The target was an acetyltransferase from Vibrionaceae.

Target sequence: MNIRHATEGDFDFLFDLKKYAEYGPITANFGWDEGVQRAMHEQEWEEARPEIIEVDGERVGCYLVQDKRDHWYFARFFIMPQMQGKGLGSKILSMVLAKADKLSMPVALCYLRGNRVGELYRRFGFEVTQETVNFIYMYRGCIEGRESPIIESNS

Starting minibinder sequence: MSRRELREMAEKLLEEMRRRLEEAEGDKEKQREIIAEFKERLAEYGIDLEDPAIRYIFLMLPFYFLRR

Structure prediction before any mutation:
Amino acid sequence: MNIRHATEGDFDFLFDLKKYAEYGPITANFGWDEGVQRAMHEQEWEEARPEIIEVDGERVGCYLVQDKRDHWYFARFFIMPQMQGKGLGSKILSMVLAKADKLSMPVALCYLRGNRVGELYRRFGFEVTQETVNFIYMYRGCIEGRESPIIESNS
Amino acid sequence: MSRRELREMAEKLLEEMRRRLEEAEGDKEKQREIIAEFKERLAEYGIDLEDPAIRYIFLMLPFYFLRR
Repeated sequence: MNIRHATEGDFDFLFDLKKYAEYGPITANFGWDEGVQRAMHEQEWEEARPEIIEVDGERVGCYLVQDKRDHWYFARFFIMPQMQGKGLGSKILSMVLAKADKLSMPVALCYLRGNRVGELYRRFGFEVTQETVNFIYMYRGCIEGRESPIIESNS
Repeated sequence: MSRRELREMAEKLLEEMRRRLEEAEGDKEKQREIIAEFKERLAEYGIDLEDPAIRYIFLMLPFYFLRR
């Protein structure tokens, strides 16, 4: 497994990956419109470049970690259908959360209601903090009772 | 207003806007007016919607309804 920063050549792959992962939940919550989703993909791309997950030289997924100072925000976590159910998602989460724990950094995320990814997040210690009509919000505190990084003088 | 309350209020306004846009189906001028009205209502509570999911919904709505 190899992790690298996204480059311009990954733009179309990332849209296809988003569609594979979110077509169902987006359809159930809002309805799918290809043009709308492409326009939103362009905005997401301009805002941040995710990490690309590679297995045996093939692009198979992505994720994004954004530093919000007092917590990390975990976003755009998608894995290609043929790689699902093989423990890849658990490996990625373990790696990201081990880094967050080393830095005493809590992690927040949200996902579209109806997405099964929530089962995986719960197994890794995320707890639901709010449910709205379209979204489920989750939070995982840091190891030492979710304490502020002030004690560590880092963040 | 707490972040939790802002999220719930924003999604209620979104649902109200969706319903009104559906009632105005086929009338793009009316739909533009409705979207502008709701943008102003959301701005009255705070232009800086820092919640990524609420910001995502707010940016999506004009594309979603006016592209029909």

All structures and effects on binding described here were predicted computationally, and none was measured in a laboratory.

## Variant 1: E15K and D51N

E15K reversed a charge in the binder's first helix, and D51N neutralized one in the loop before its third. Neither original residue had assignable contacts, because the starting design, the first incumbent, had no reliable placement on the target. The pair was predicted to make for a worse binder and was dropped. Its placement was also uncertain, so no contact explained the decline.

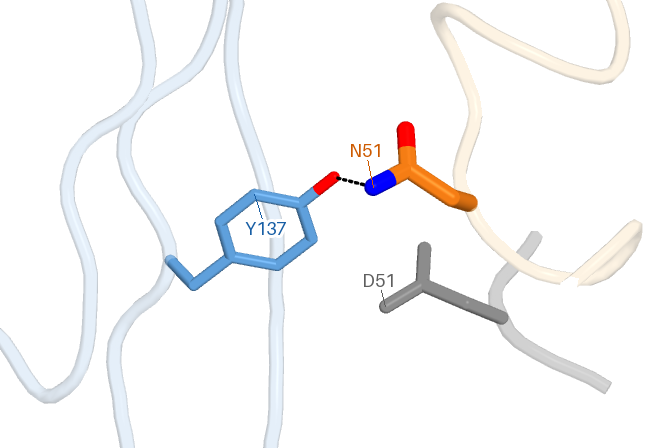
D51N is shown with target Y137, with the old side chain in gray, the new one in orange and the target in blue. Throughout, dashed lines are the polar contacts of just the one model drawn; the discussion ignores those that don't recur across predictions.

## Variant 2: E8K, R18Q, D51S and R67W

Four charged binder residues without known partners were replaced, through E8K and R18Q in the first helix, D51S in the loop and R67W in the third helix. The variant was thought to leave the binder less able to bind. It found no dependable pose, and no single substitution could be blamed.

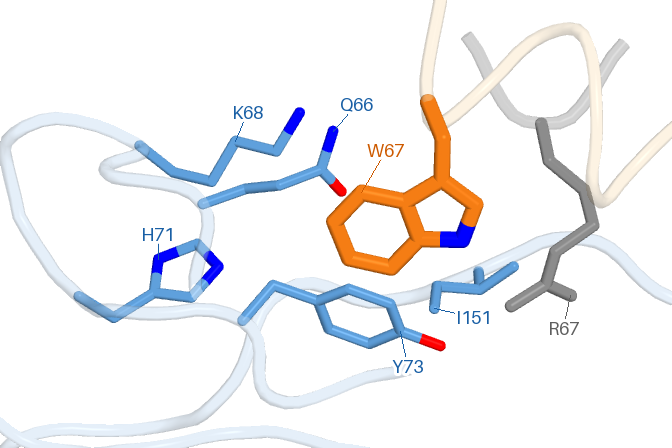
R67W is shown with target Q66, K68, H71, Y73 and I151, with the old binder superimposed on the new pose.

## Variant 3: R7F and D51S

R7F put an aromatic ring in the first helix, while D51S shortened and neutralized the loop aspartate. The original contacts were unknown. Set against the incumbent, this was a weaker predicted binder, again without a defined interface. Every variant lacking D51 had so far declined, although each carried other substitutions.

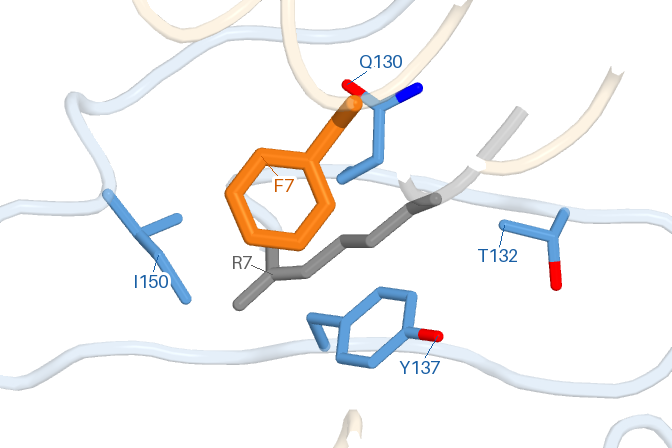
R7F is shown with target Q130, T132, Y137 and I150.

## Variant 4: R4A and Y56F

R4A trimmed an arginine near the binder's N terminus, and Y56F removed a hydroxyl from the third helix. Neither residue had an established partner. Together they made for an essentially unchanged binder in the prediction, and the incumbent stayed. With the pose unresolved, the tie said little about either side chain.

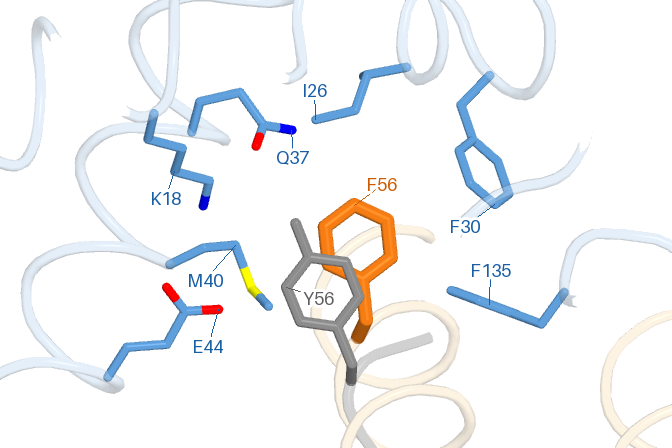
Y56F is shown with target residues including I26, F30, Q37, M40 and F135.

## Variant 5: L59T

L59T exchanged a third-helix leucine, whose contacts were undetermined, for a smaller and more polar residue. The variant was expected to leave the binder about as able to bind as before. It did not settle the pose and was not retained.

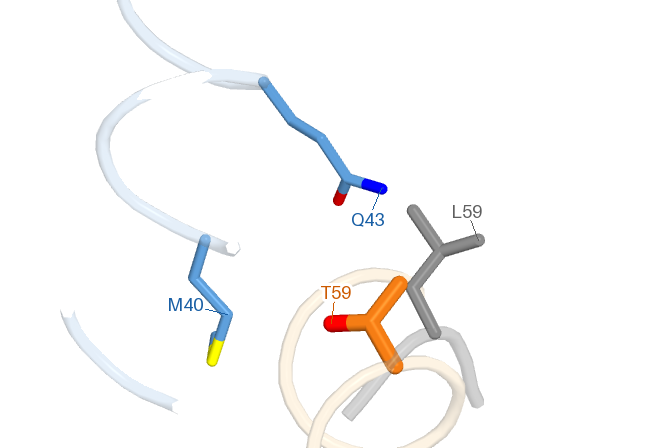
L59T is shown with target M40 and Q43.

## Variant 6: R7Q

R7Q removed the positive charge from a first-helix residue with no assigned contacts. Compared with the incumbent, the variant was a weaker binder in the model and was discarded. No trustworthy interface emerged, but this isolated substitution suggested that arginine's charge or reach was useful here.

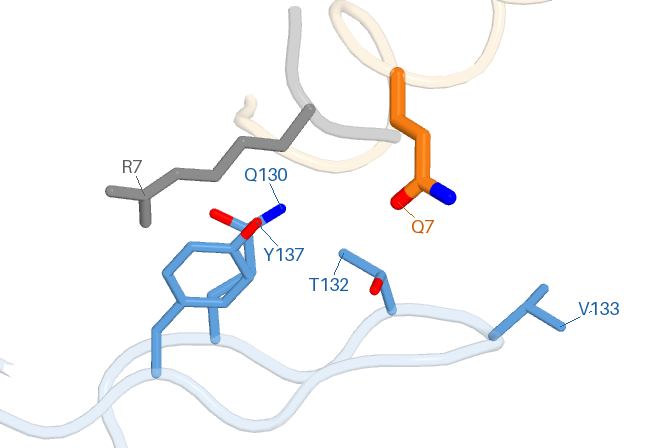
R7Q is shown with target Q130, T132, V133 and Y137.

## Variant 7: F63H

F63H placed a smaller, more polar ring in the third helix, where the phenylalanine had no known partner. The substitution made for much the same predicted binding. The binder's placement remained doubtful, and the incumbent was kept.

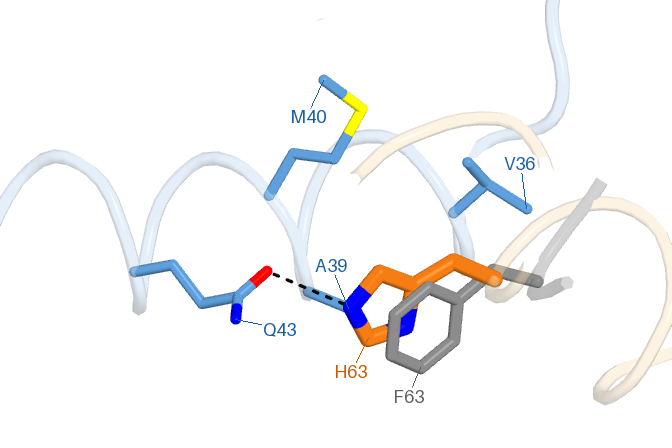
F63H is shown with target V36, A39, M40 and Q43.

## Variant 8: E11D, D51S, Y64F and R67Q

E11D shortened an acidic side chain in the first helix, D51S removed the loop charge, and Y64F and R67Q took a hydroxyl and a charge from the third helix. None of the original contacts could be assigned. The variant was thought to be less able to bind and was dropped. Its uncertain pose offered no structural explanation.

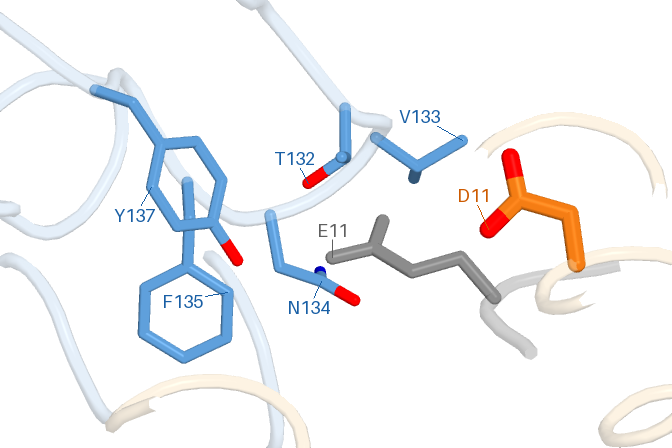
E11D is shown with target T132, V133, N134, F135 and Y137.

## Variant 9: I54M and R55W

I54M and R55W altered neighbors early in the third helix, both without established contacts, introducing a flexible side chain and a bulky ring. Relative to the incumbent, the result was a weaker computed binder. It too lacked a reliable pose, and the two effects could not be separated.

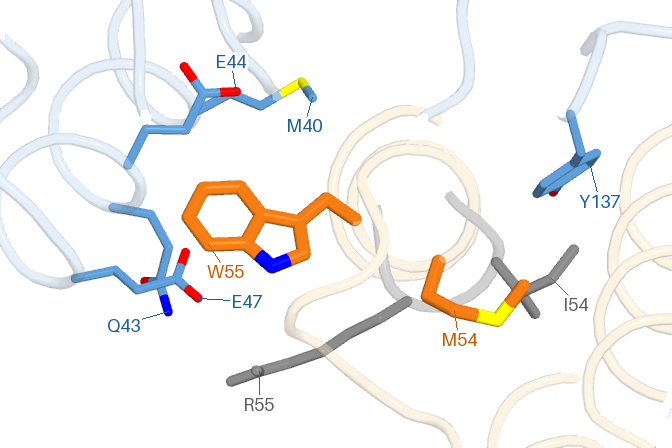
R55W and I54M are shown with target M40, Q43, E44, E47 and Y137.

## Variant 10: A53G

A53G removed a methyl group near the start of the third helix, where the alanine had no assignable contacts. Against the target, this was predicted to make for a far better binder, and the variant became the incumbent.

A well-defined pose appeared, in which the backbone of G53 formed a hydrogen bond with target Y137. The binder's first helix lay against the target strand bearing Q130, and its third helix reached target F30, M40 and F135. Glycine usually costs helix stability, but here the absence of a side chain probably let the backbone approach the target closely enough for the surrounding contacts to form.

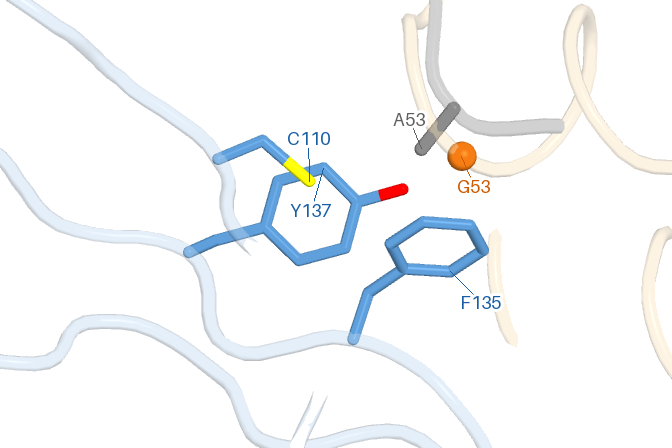
A53G is shown with target C110, F135 and Y137.

## Variant 11: R4E, E8D, M9L and F63H

R4E, E8D and M9L changed the first helix, and F63H the third. R4 had packed against target Q130 and made hydrogen bonds to it through its own backbone and to the backbone of target T129. E8 had only grazed Q130, M9 had no persistent contact, and F63 had rested on target V36, A39 and M40. The variant was thought to leave the binder better able to bind, and all four substitutions were carried forward.

E4 kept the Q130 contacts but lost the bond to T129, while D8 gained a hydrogen bond to Q130. H63 retained V36 and A39 but not M40, and binder L59 now packed against target Q43. L9 made no lasting contact. The shorter aspartate may have suited the glutamine's amide, though its contribution was not isolated.

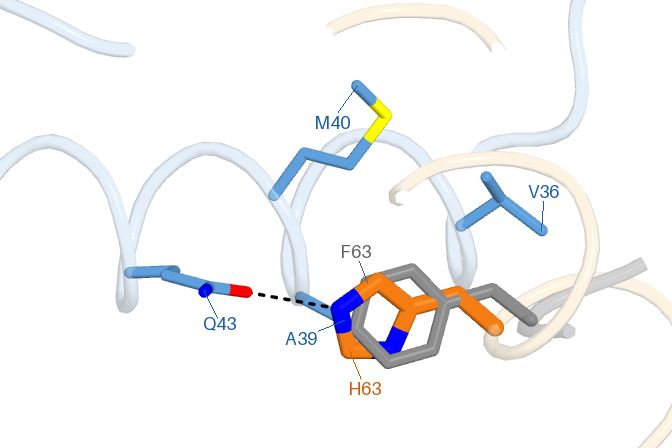
F63H is shown with target V36, A39, M40 and Q43.

## Variant 12: E11P and G53A

E11P introduced proline into the first helix, and G53A restored the original alanine. E11 had packed against target T132 and formed hydrogen bonds with it and with the backbone of target V133. The backbone of G53 had bonded to target Y137. Set against the incumbent, the variant was a far weaker predicted binder.

The defined pose was lost. The returning methyl group may have sufficed, given variant 10, but proline also removed a hydrogen-bonding side chain and could have distorted the helix.

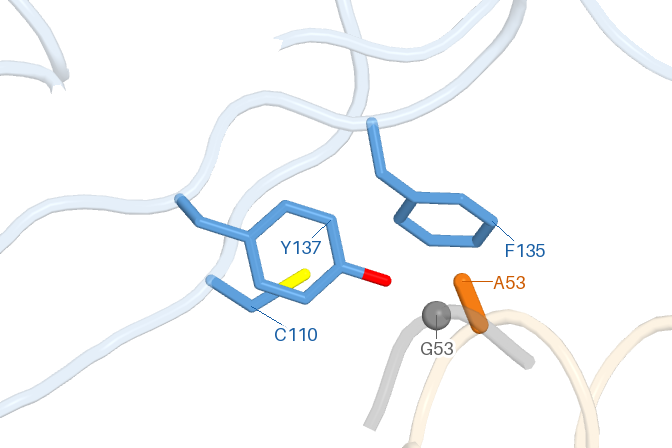
G53A is shown with target C110, F135 and Y137.

## Variant 13: E4A, L6K, Y56F and R67P

E4A and L6K in the first helix were combined with Y56F and R67P in the third. E4 had contacted target Q130, whereas L6 had no regular partner. Y56 had packed against target F30, M40 and F135 and hydrogen bonded to target Q37, and R67 had brushed target G35, V36 and A39. The set made for a practically unchanged binder in the model and was not adopted.

The pose shifted. A4 kept only the backbone bond to Q130, and neither K6 nor P67 held a steady contact. F56 lost the Q37 bond but added packing with target I26 and L112. Binder E11 and Y64 gained hydrogen bonds to the backbones of target N134 and G31, respectively, while binder D51 lost its packing with target Y137. Gains and losses may have roughly canceled.

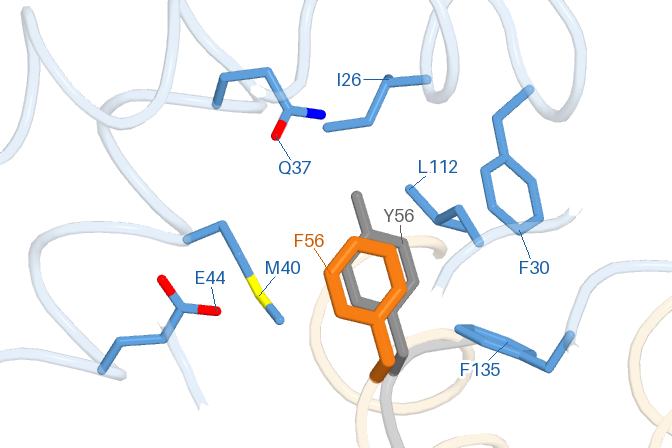
Y56F is shown with target residues including I26, F30, Q37, M40, L112 and F135.

## Variant 14: A10G and L59T

A10G removed a first-helix methyl group that had no stable target contact, and L59T replaced the leucine lying against target Q43. The variant was expected to leave the binder better able to bind, and it became the incumbent.

T59 packed against target M40 instead, while G10 remained without a steady partner. Threonine's compact side chain may have fitted better beside the methionine. However, L59T alone had been neutral in the poorly placed starting design, and an indirect effect of A10G could not be excluded.

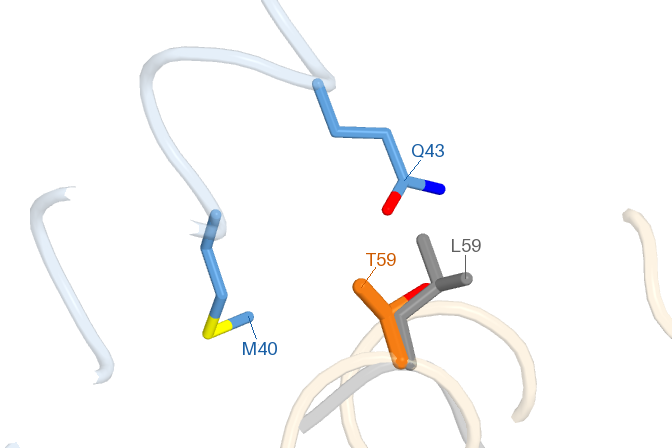
L59T is shown with target M40 and Q43.

## Variant 15: Y56F

Y56F alone removed the hydroxyl from the tyrosine that bonded to target Q37 and packed against target F30, M40 and F135. Compared with the incumbent, this was a roughly equivalent predicted binder, so tyrosine stayed.

F56 lost the hydrogen bond, preserved the packing and also reached target I26. The ring therefore seemed to matter more than the hydroxyl in this largely hydrophobic patch.

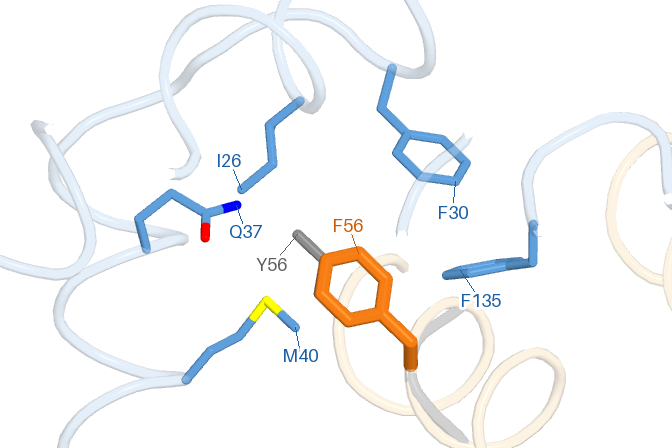
Y56F is shown with target I26, F30, Q37, M40 and F135.

## Variant 16: E4N, R7E, R55Y and T59I

E4N and R7E altered the first helix, and R55Y and T59I the third. E4 and R7 had both hydrogen bonded to and packed against target Q130, with R7 also lying on target Y137. R55 had formed a salt bridge with target E47, and T59 had touched target M40. The combination was predicted to make for a far worse binder.

No reliable pose survived. Charge reversal at position 7 and loss of the salt bridge were plausible causes, consistent with earlier declines when either arginine was replaced, but neither was isolated here.

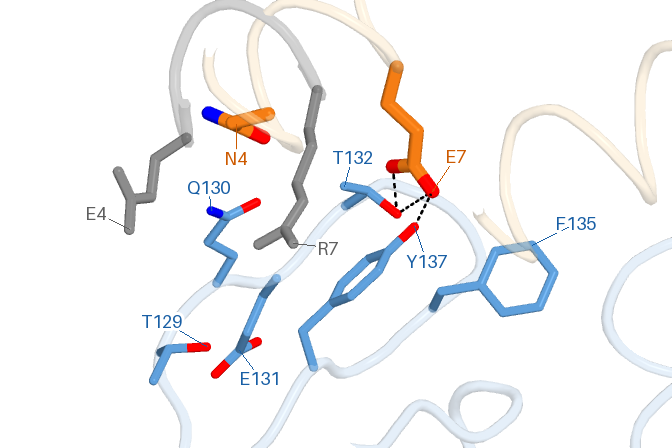
R7E and E4N are shown with target T129, Q130, E131, T132, F135 and Y137.

## Variant 17: L49V and Y56F

L49V shortened a loop residue with no sustained target contact. It accompanied Y56F, at the tyrosine that met target F30, Q37, M40 and F135. The variant was thought to leave the binder far less able to bind.

F56 made the same contacts as in variant 15, and V49 gained none, so the contacts did not explain the decline. Since Y56F alone had been neutral in this incumbent, suspicion fell on L49V, which may have disturbed the binder's internal packing or the loop leading into its third helix.

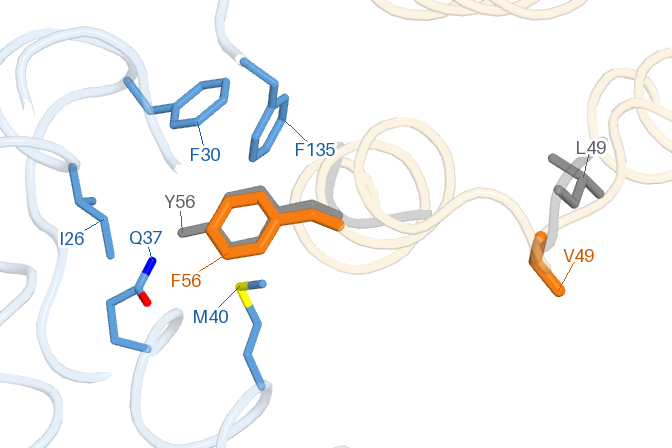
Y56F and L49V are shown with target I26, F30, Q37, M40 and F135.

## Variant 18: P52Y, G53I, Y56L and M60F

P52Y, G53I, Y56L and M60F all fell in the third helix. P52 had packed against target Y73, C110 and Y137, and the backbone of G53 had bonded to Y137. Y56 and M60 had shared target F30 and M40, with Y56 also contacting target Q37 and F135. Set against the incumbent, this was a far weaker computed binder.

Its placement became uncertain. Isoleucine probably crowded a site where even alanine had been unfavorable, although the added bulk at 52 and 60 or the loss of the ring at 56 could also have contributed.

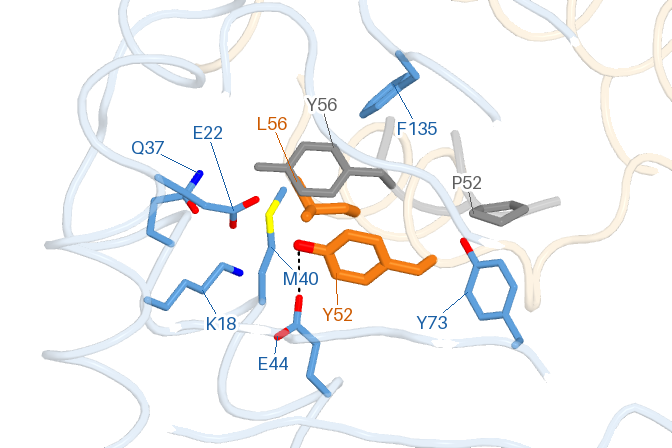
P52Y and Y56L are shown with target residues including Q37, M40, Y73 and F135.

## The resulting design

Variant 14 was the best design overall, carrying R4E, E8D, M9L, A10G, A53G, L59T and F63H. It had a confidently modelled interface and was predicted to bind far better than the starting design.

Final sequence: MSREELRDLGEKLLEEMRRRLEEAEGDKEKQREIIAEFKERLAEYGIDLEDPGIRYIFTMLPHYFLRR

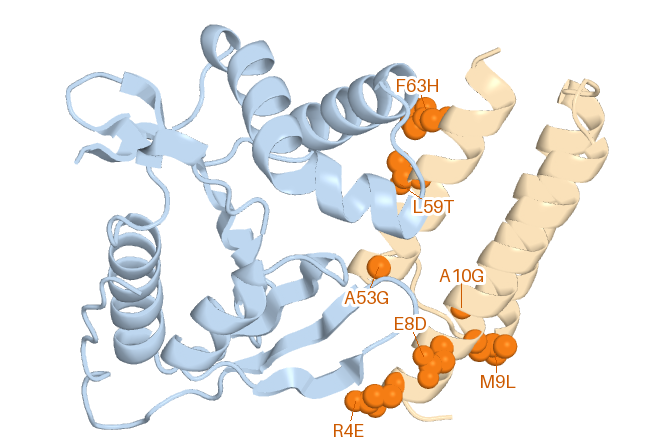
The whole final complex is shown with the target in pale blue, the binder in pale orange and the side chains that differ from the start as orange spheres.

## What the predictions favored

The clearest preference was for glycine at binder position 53, with its backbone bonded to target Y137. Beside it, binder D51 hydrogen bonded to the same tyrosine and P52 packed against target Y73, C110 and Y137.

Along the third helix, the predictions favored an aromatic ring at 56, either tyrosine or phenylalanine, with hydrophobic I57 and M60 helping to cover target F30, M40 and F135. Binder T59, H63 and Y64 extended the packing across target M40, A39, V36 and D33. Arginines flanked this surface, with R55 paired to target E47 and R67 to target D33, although R67 had been replaced in one variant without net loss.

In the first helix, the favored side chains were polar. Binder R7 and D8 hydrogen bonded to target Q130, and E11 to target T132 and the backbones of V133 and N134. Position 4 bonded to Q130 through its backbone and was more permissive.

The predictions argued most directly against adding a side chain at 53, replacing R7 or shortening L49, even though that leucine had no steady contact with the target. On evidence from combined substitutions only, they also discouraged removing the charges of D51 and R55, placing proline at 11 and adding bulk at 52 or 60.